The target is a reductase C-terminal domain-containing protein from a Gammaproteobacteria bacterium, and the sequence used here may cover just one domain. The site of interest is a group of beta strands with neighboring loops and helices.

Target sequence: MPWFWSDQFDLKLVIVGVSHGYDTVILRGAPASRSFSACYLRGGELIAIDTVNAPKDQMAARKLIAAHVRPSPDKLADPAIPLKDTF

The binder is a 126-residue nanobody (VHH), and its starting version has no reliably predicted position on the target.

Starting nanobody: QVQLVESGGGLVQAGDSLRLSCAASGRTDSNAAMGWFRQALGKEREFVAVILAGIGRTYYTDSVKGRFTISRDNAKNTVYLQMNSLKPEDTAVYYCARPRNPRIIPFGQEDSYAYWGQGTQVTVSS

Here is the predicted structure of the unmutated complex.
Amino acid sequence: MPWFWSDQFDLKLVIVGVSHGYDTVILRGAPASRSFSACYLRGGELIAIDTVNAPKDQMAARKLIAAHVRPSPDKLADPAIPLKDTF
Amino acid sequence: QVQLVESGGGLVQAGDSLRLSCAASGRTDSNAAMGWFRQALGKEREFVAVILAGIGRTYYTDSVKGRFTISRDNAKNTVYLQMNSLKPEDTAVYYCARPRNPRIIPFGQEDSYAYWGQGTQVTVSS
């Protein structure tokens, strides 16, 4: 089955921040699953997060983006580490 | 171990299309993120496109957006780069690559890619 980005039923996509100018994308969670986040970095700063059925990441995202945090890429890629503990 | 083998390169005229393939072999999940890079003579290797693991979200460098499409056939462990409206400046050796950590996808930092194919030459004449 070909796959493309879409707003299908049962996928709760919430976009936080503006990803313009990103140079790195970091995936949290299993991308094949129905629950994951895509984190966008520019020069090490977290500038945006796309969340798919990821309410903990969604709830944390606005504060962290507004704070211009610089998370560790390895910690950010580990979904067992809460976003607030990645920087 | 993962081996990556590119194919589909060749000599074409400006405006033509080519489809590159990157076949992965060895014990690997077909879901891994995979990228394409290219290196023109005398230049640094540059990012072209990547398809992420799982849902297959794609990203492109600006110079190829709208002309190139990356896609995946998980059943064949193969990633494709469909290149339309080719220009002489697209002339390069094209490499497929797999990130060291499949969840960290740095678009311009080839040092974060651990597995590379041997490359396939694409030459676009005017």
């Amino acid at each position: 089955m070909p796959w493309f980005w879409s707003d299908q039923f049962d996928l709760k996509l919430v976009i936080v921040g503006v990803s313009h100018g990103y140079d790195t994308v970091i995936l949290r969670g299993a991308p094949a699953s129905r629950s994951f986040s895509a984190c966008y970095l520019r020069g090490g700063e977290l500038i945006a997060i796309d969340t798919v059925n990821a309410p903990k990441d969604q709830m944390a995202a606005r504060k962290l983006i507004a704070a211009h945090v610089r998370p560790s890429p390895d910690k950010l890629a580990d979904p067992a580490i809460p976003l607030k503990d990645t920087f | 171990q993962v081996q990556l083998v590119e194919s589909g390169g060749g000599l074409v005229q400006a405006g033509d299309s080519l489809r590159l393939s990157c076949a992965a072999s060895g014990r690997t999940d077909s879901n891994a993120a995979m990228g394409w890079f290219r290196q023109a003579l005398g230049k640094e290797r540059e990012f072209v496109a990547v398809i992420l693991a799982g849902i297959g979200r794609t990203y492109y460098t600006d110079s190829v957006k709208g002309r190139f499409t990356i896609s995946r056939d998980n059943a064949k462990n193969t990633v494709y780069l469909q290149m339309n409206s080719l220009k002489p400046e697209d002339t390069a050796v094209y490499y497929c690559a797999r990130p060291r950590n499949p969840r960290i996808i740095p678009f311009g930092q080839e040092d974060s890619y651990a597995y590379w194919g041997q490359g396939t030459q694409v030459t676009v004449s005017s």

Residues are numbered sequentially along each chain, without an antibody numbering scheme. All structures and binding outcomes here are computed rather than measured. Each trial alters the current lead, meaning the best design so far.

## Trial 1: G54Q

With G54Q in the binder's CDR2 loop, predicted binding comes out much stronger than for the starting design. The nanobody now takes a definite position, with Q54 against target L27 and P31. Glutamine supplies a side chain where glycine has none and also restricts the backbone, and either effect could help settle the loop. This variant becomes the current lead.

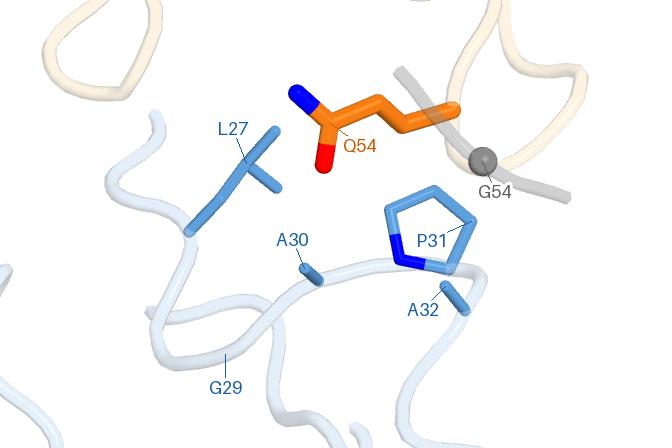
G54Q near target L27 and P31, with the old residue in gray, the new one in orange and target residues in blue. The close-ups each come from a single predicted structure, whose polar contacts are dashed; only those that persist from model to model count as bonds in the text.

## Trial 2: R57I

It seems that R57I, placed in the current lead, is inconsequential for predicted binding. Binder R57 forms a salt bridge with target D50, whereas isoleucine rests against target Y40. Binder R103 also loses its packing against target L27. The new nonpolar contact may roughly repay these losses, and the lead keeps R57.

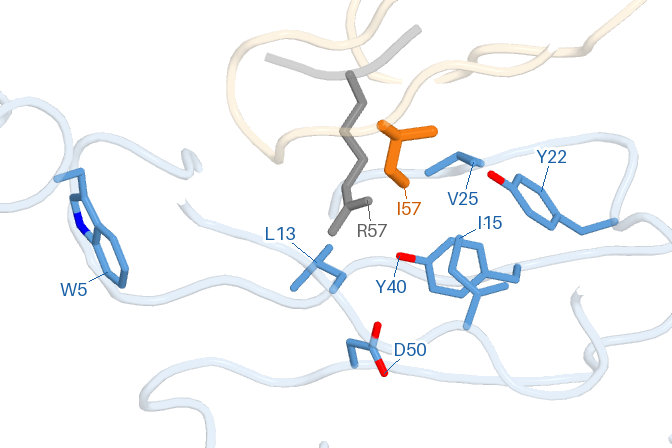
R57I with nearby target residues, including Y22, Y40 and D50.

## Trial 3: I104N

When I104N is introduced into CDR3, predicted binding declines sharply. Binder I104 nestles among target I26, P73 and A77, where a strand meets a helix, but with asparagine the nanobody can no longer be placed reliably. The two side chains are similar in size, so the likely problem is putting a polar amide on a nonpolar patch. I104 stays.

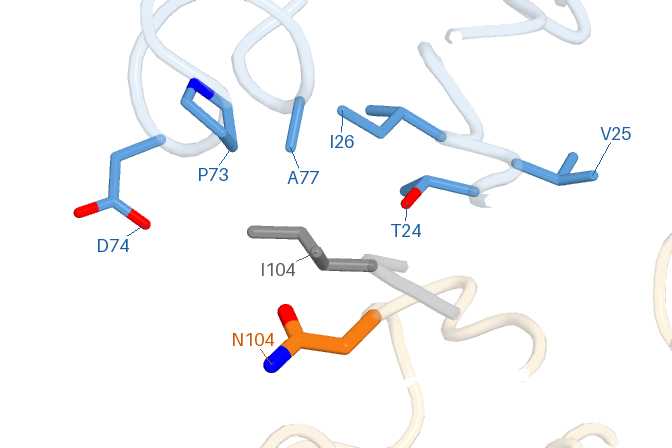
I104N laid onto the earlier design's pose, beside target I26, P73 and A77.

## Trial 4: I55V

With I55V in CDR2, modelled binding comes out much weaker than for the current lead. Binder I55 leans on the ring of target F36, and the valine variant yields no trustworthy complex. Valine is just one carbon smaller and still hydrophobic, which suggests that exact fit matters here. The change is dropped.

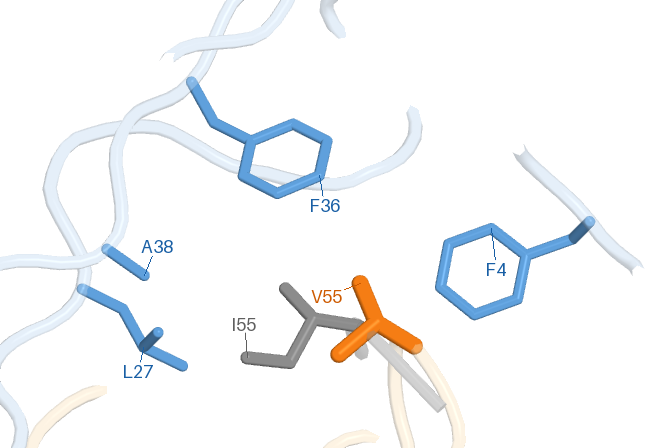
I55V overlaid on the earlier design's pose, near target L27, F36 and A38.

## Trial 5: I105L/P106I

The CDR3 pair I105L/P106I appears unfavorable to predicted binding. Binder L105 keeps the backbone hydrogen bond to target V25 but loses isoleucine's contact with target L27. Binder I106 lies against target T24 as proline did, and binder R57 gains contact with target Y40. Poorer packing or the loss of proline's rigidity could be responsible, but the two changes cannot be separated. Neither is kept.

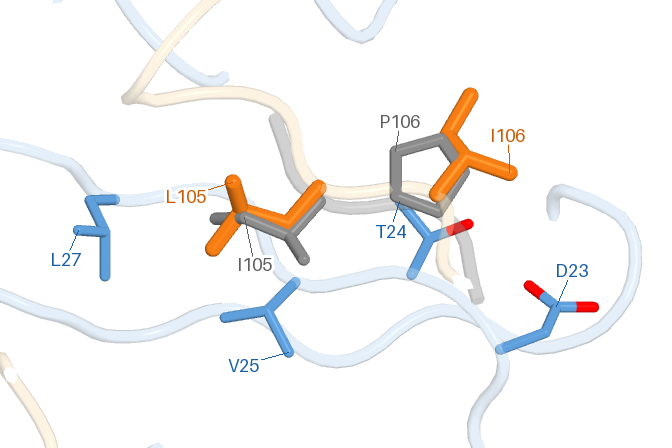
I105L/P106I alongside target D23, T24, V25 and L27.

## Trial 6: Q54W/R57H

When Q54W/R57H enters CDR2, computed binding declines. The tryptophan keeps contact with target P31 and trades target L27 for W5 and F36. The histidine gives up the salt bridge to target D50 and only grazes target W3.

Binder I55 also loses target F36, and binder I105 loses target L27. The bulky tryptophan may be displacing its neighbor from F36, although the histidine could share the blame. The lead is unchanged.

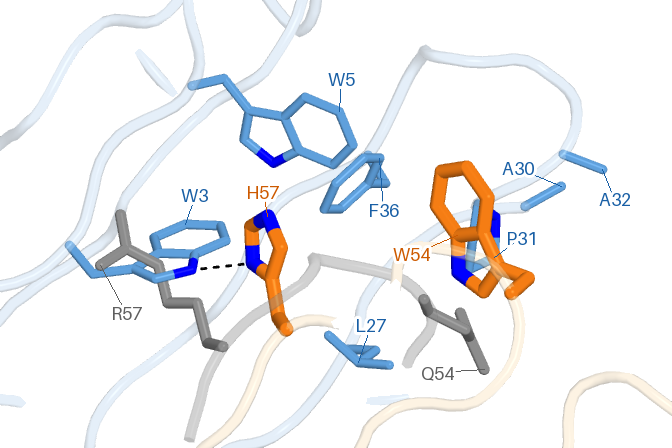
Q54W/R57H among target W3, W5, L27, P31 and F36.

## Trial 7: P106R

With P106R in CDR3, predicted binding comes out much stronger than for the current lead. Proline sits against target T24, while arginine makes only light contact with target D23, T24 and P73. Over in CDR2, binder R57 gains packing against target Y40.

These contacts hardly explain so large a gain. A positive charge near the acidic target D23 may help, as may a backbone freed from proline's ring. The current lead now carries G54Q/P106R.

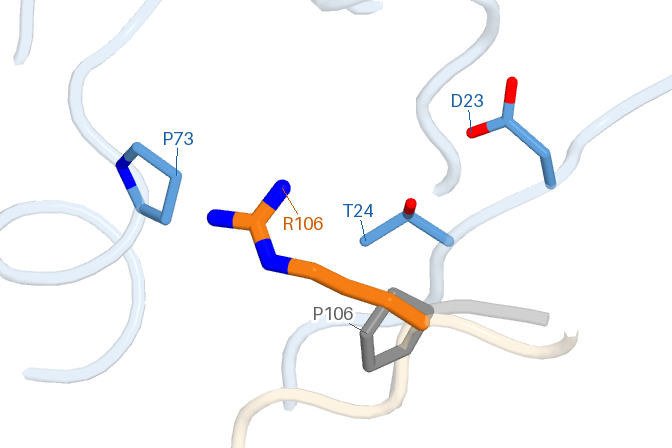
P106R beside target D23, T24 and P73.

## Trial 8: R57K

R57K seems to make little difference to predicted binding. In the current lead, binder R57 both lies against and hydrogen bonds to target Y40, and it forms a salt bridge with target D50. Lysine, though also positive, retains only the packing. As in trial 2, the polar contacts look dispensable in this setting. The lead keeps arginine.

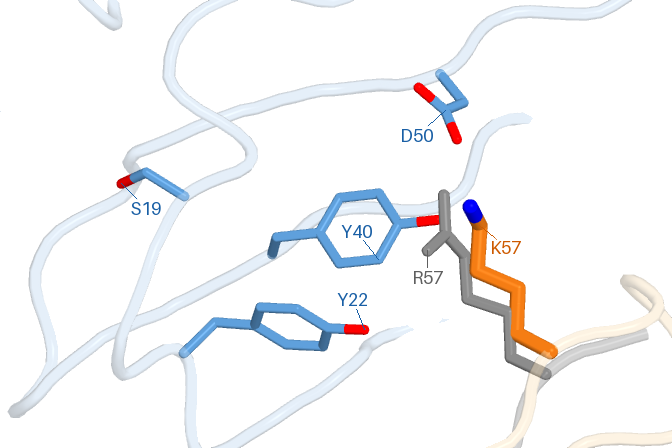
R57K with target S19, Y22, Y40 and D50.

## Trial 9: I55P

When I55P is introduced, modelled binding falls steeply. Binder I55 now spans target L27, F36 and A38, of which proline reaches only F36. The adjacent binder Q54 also comes away from target P31. Proline has less reach and constrains the backbone, so it probably disturbs the loop as well as the local fit. I55 is retained.

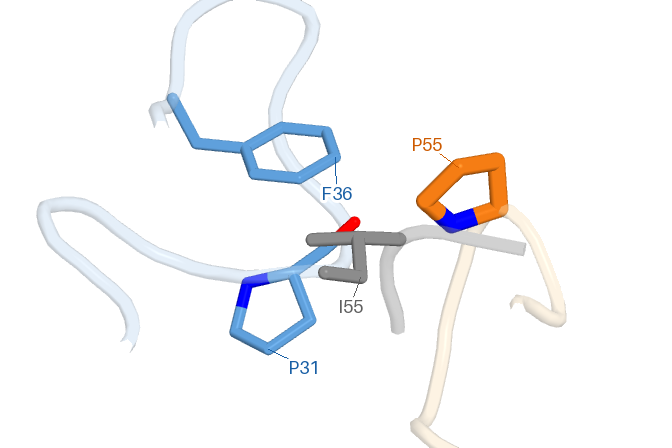
I55P near target P31 and F36, with the old binder laid onto the new pose.

## Trial 10: F107L

With F107L in CDR3, predicted binding comes out about equal to that of the current lead. Leucine preserves the packing against target Y22 and D23 and the backbone hydrogen bond to D23, losing only target V25. An aromatic ring therefore seems unnecessary when another sizable nonpolar side chain takes its place. The lead continues with F107.

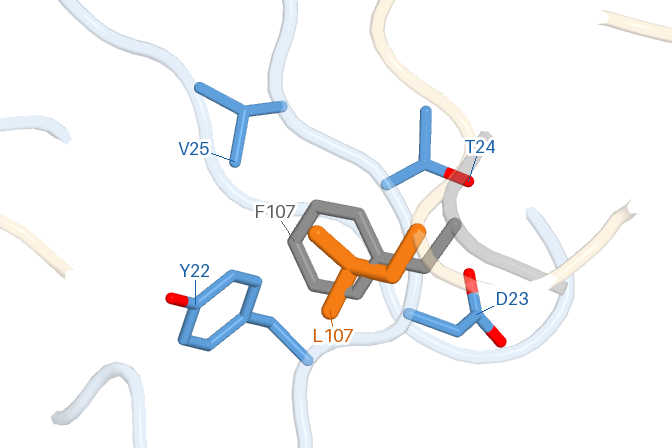
F107L next to target Y22, D23, T24 and V25.

## Trial 11: Q54G/F107G

It seems that Q54G/F107G is highly unfavorable to predicted binding. The pair strips away one side chain touching target L27 and P31 and another touching target Y22, D23 and V25, and no dependable binding position remains. Undoing the gain of trial 1 might be enough to cause this, so the cost of F107G alone is unknown. Both changes are discarded.

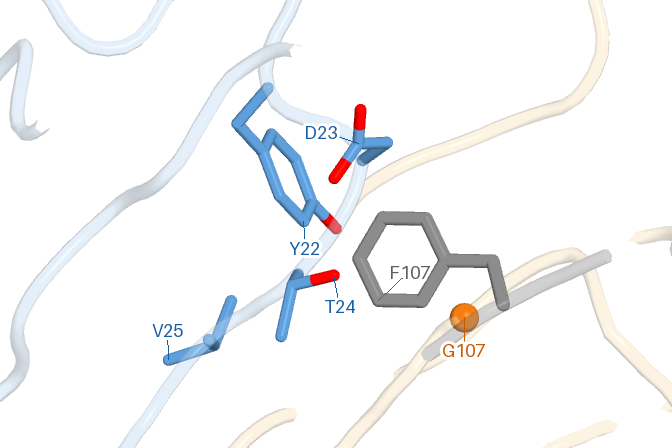
F107G with target Y22, D23, T24 and V25.

## Trial 12: R103F

When R103F is introduced into CDR3, computed binding holds steady. The backbone hydrogen bond to target L27 survives. Arginine's hydrogen bond to the backbone of target G29 disappears, and the phenyl ring settles against target L27 instead. This looks like an even exchange of a polar contact for a nonpolar one, and the change is not adopted.

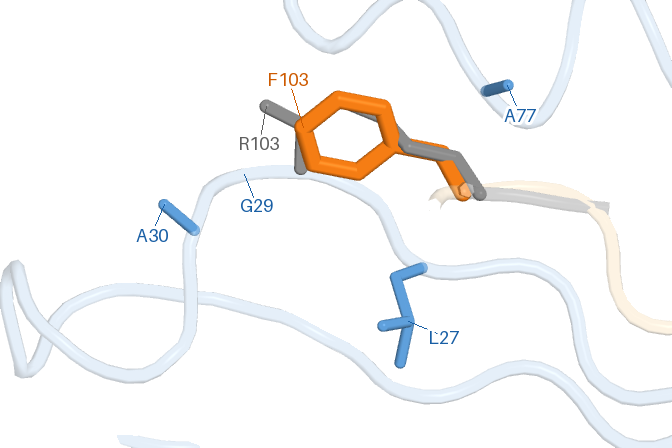
R103F near target L27, G29, A30 and A77.

## Trial 13: I55F

With I55F, predicted binding comes out much weaker than for the current lead. Phenylalanine still meets target F36, but it reaches toward target V52 and leaves target L27 and A38. Valine, proline and phenylalanine are all nonpolar and all fare poorly, which suggests that this spot selects for isoleucine's particular length and branching. I55 stays.

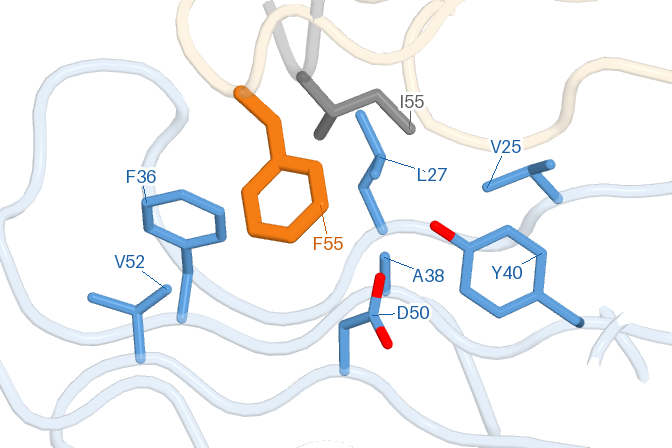
I55F among target residues including L27, F36, A38 and V52.

## Trial 14: R106P/F107I

R106P/F107I appears strongly unfavorable to modelled binding. Binder I107 keeps the same contacts as phenylalanine, including the backbone bond to target D23. The proline brushes target D23 and T24 but no longer P73, and binder R57 loses its packing against target Y40. Reversing trial 7 is a plausible cause, although F107I is not tested alone and may contribute. Neither change is kept.

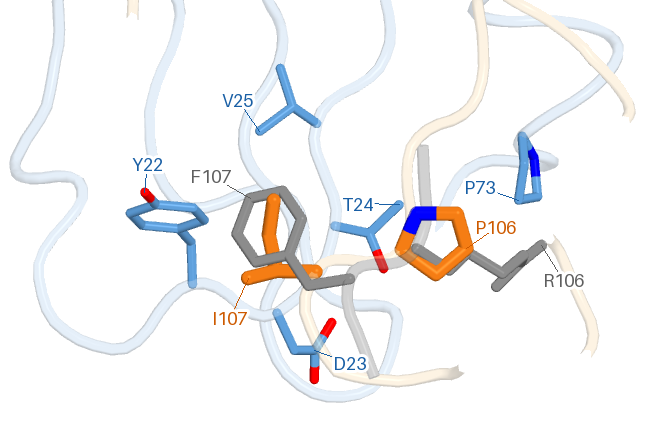
R106P/F107I beside target Y22, D23, T24, V25 and P73.

## Trial 15: R57Y/R103M

When R57Y/R103M is introduced, predicted binding holds steady. Tyrosine replaces arginine's bonds to target Y40 and D50 with glancing contacts across that face of the target. Methionine behaves like phenylalanine in trial 12, keeping the backbone bond to target L27 and resting against it while losing the bond to target G29.

Nearby, binder L52 shifts from target V25 to L27, and binder I105 loses target L27. Binder Y59 gains contact with target V25 and a hydrogen bond to target Y40. These rearrangements may offset the losses, and the lead stays as it is.

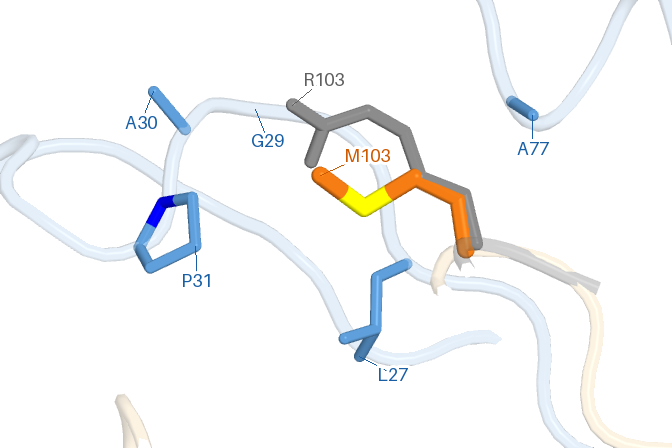
R103M near target L27, G29, A30 and P31.

## Trial 16: Y59N/R103Y

With Y59N/R103Y, predicted binding comes out stronger than for the current lead. In CDR2, the smaller asparagine only skims target Y22, which binder Y59 had pressed against. In CDR3, Y103 keeps the backbone bond to target L27 and adds packing there, giving up the bond to target G29.

Binder I55 gains contact with target Y40, and binder R57 gains a hydrogen bond to target S19. Meanwhile, binder I105 loses target L27 and binder F107 loses target V25. Similar packing from binder position 103 brought no gain earlier, so a resettled CDR2 may be what helps, but neither change can be credited alone. Both pass into the current lead.

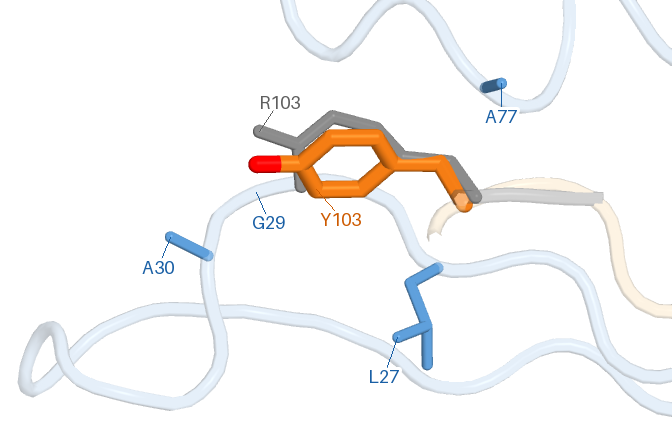
R103Y with target L27, G29, A30 and A77.

## Trial 17: R57F

It seems that R57F, placed in this lead, is unfavorable to predicted binding. Phenylalanine stays against target Y40 but cannot reproduce the hydrogen bonds to target S19 and Y40 or the salt bridge to target D50. Binder I55 loses target A38 and Y40 while gaining P31, and binder F107 regains target V25.

Earlier leads gave up the salt bridge at little cost, so that loss alone is an unlikely explanation. Arginine may matter more in its new surroundings, or the ring may unsettle binder I55. R57 is kept.

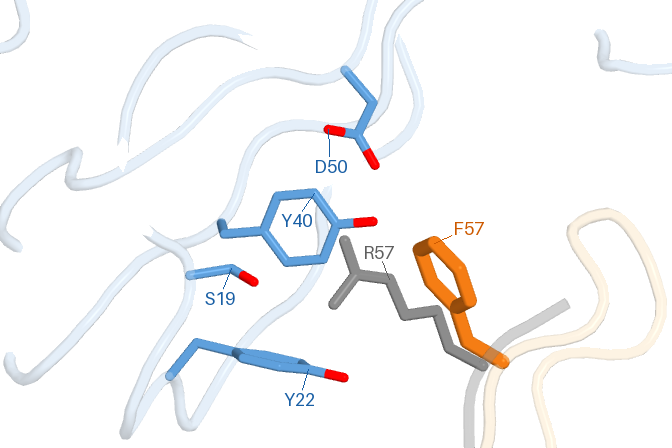
R57F beside target S19, Y22, Y40 and D50.

## Trial 18: T58G

When T58G is introduced into CDR2, computed binding declines sharply. Both threonine and glycine make only marginal contact with target Y22. Elsewhere, binder I55 loses target Y40 and binder I105 regains target L27. Direct contacts do not account for a drop this large. Threonine favors an extended backbone and may brace the loop in a way that flexible glycine cannot. The change is rejected.

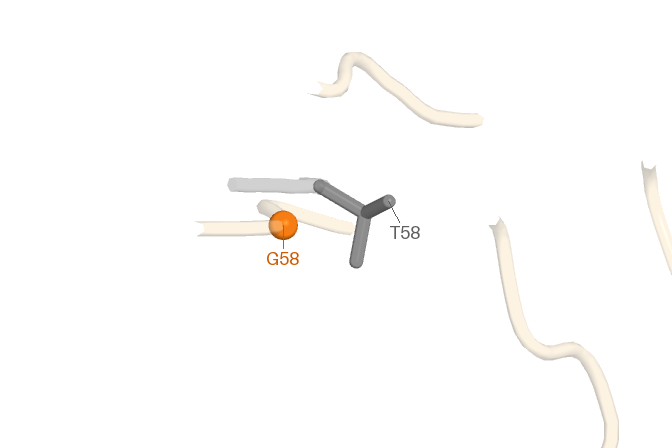
T58G, with no target residue close enough to be drawn.

## The final design

The best design overall is the lead from trial 16, carrying G54Q/Y59N/R103Y/P106R. Its predicted binding is far stronger than that of the starting nanobody, and its interface is modelled with confidence.

Final nanobody: QVQLVESGGGLVQAGDSLRLSCAASGRTDSNAAMGWFRQALGKEREFVAVILAQIGRTNYTDSVKGRFTISRDNAKNTVYLQMNSLKPEDTAVYYCARPRNPYIIRFGQEDSYAYWGQGTQVTVSS

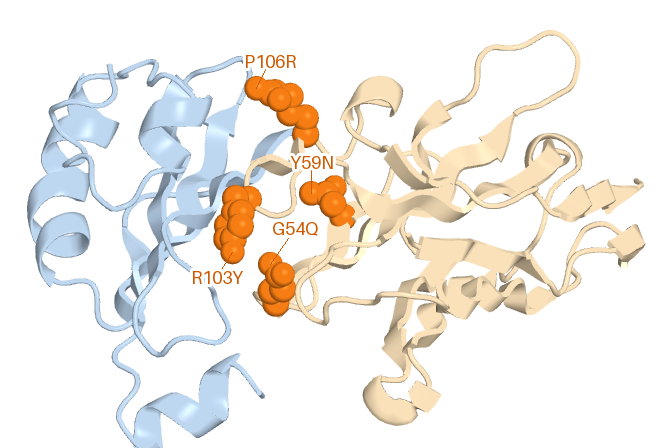
The whole final complex, with the target in pale blue, the binder in pale orange and side chains that differ from the start as orange spheres.

## What this target wants

The predictions favor a CDR3 that runs along a target strand, with backbone hydrogen bonds from binder positions 103 and 105 to target L27 and V25. Binder I104 covers the nonpolar patch of target I26, P73 and A77, and arginine is much preferred to proline at binder position 106. There is more freedom at binder position 103, which accepts several large side chains, and at 107, where phenylalanine or leucine can meet target Y22 and D23.

In CDR2, they favor glutamine at 54 against target P31, threonine at 58 as a probable support, and isoleucine at 55, which in the final model fits among target W3, V25, F36, A38 and Y40. Binder R57 suits target S19, Y40 and D50, although earlier leads tolerate substitutes. Binder N59 is supported only in combination with Y103.

The predictions argue most strongly against reshaping binder I55, putting a polar residue such as asparagine at 104, and using glycine at 54 or 58.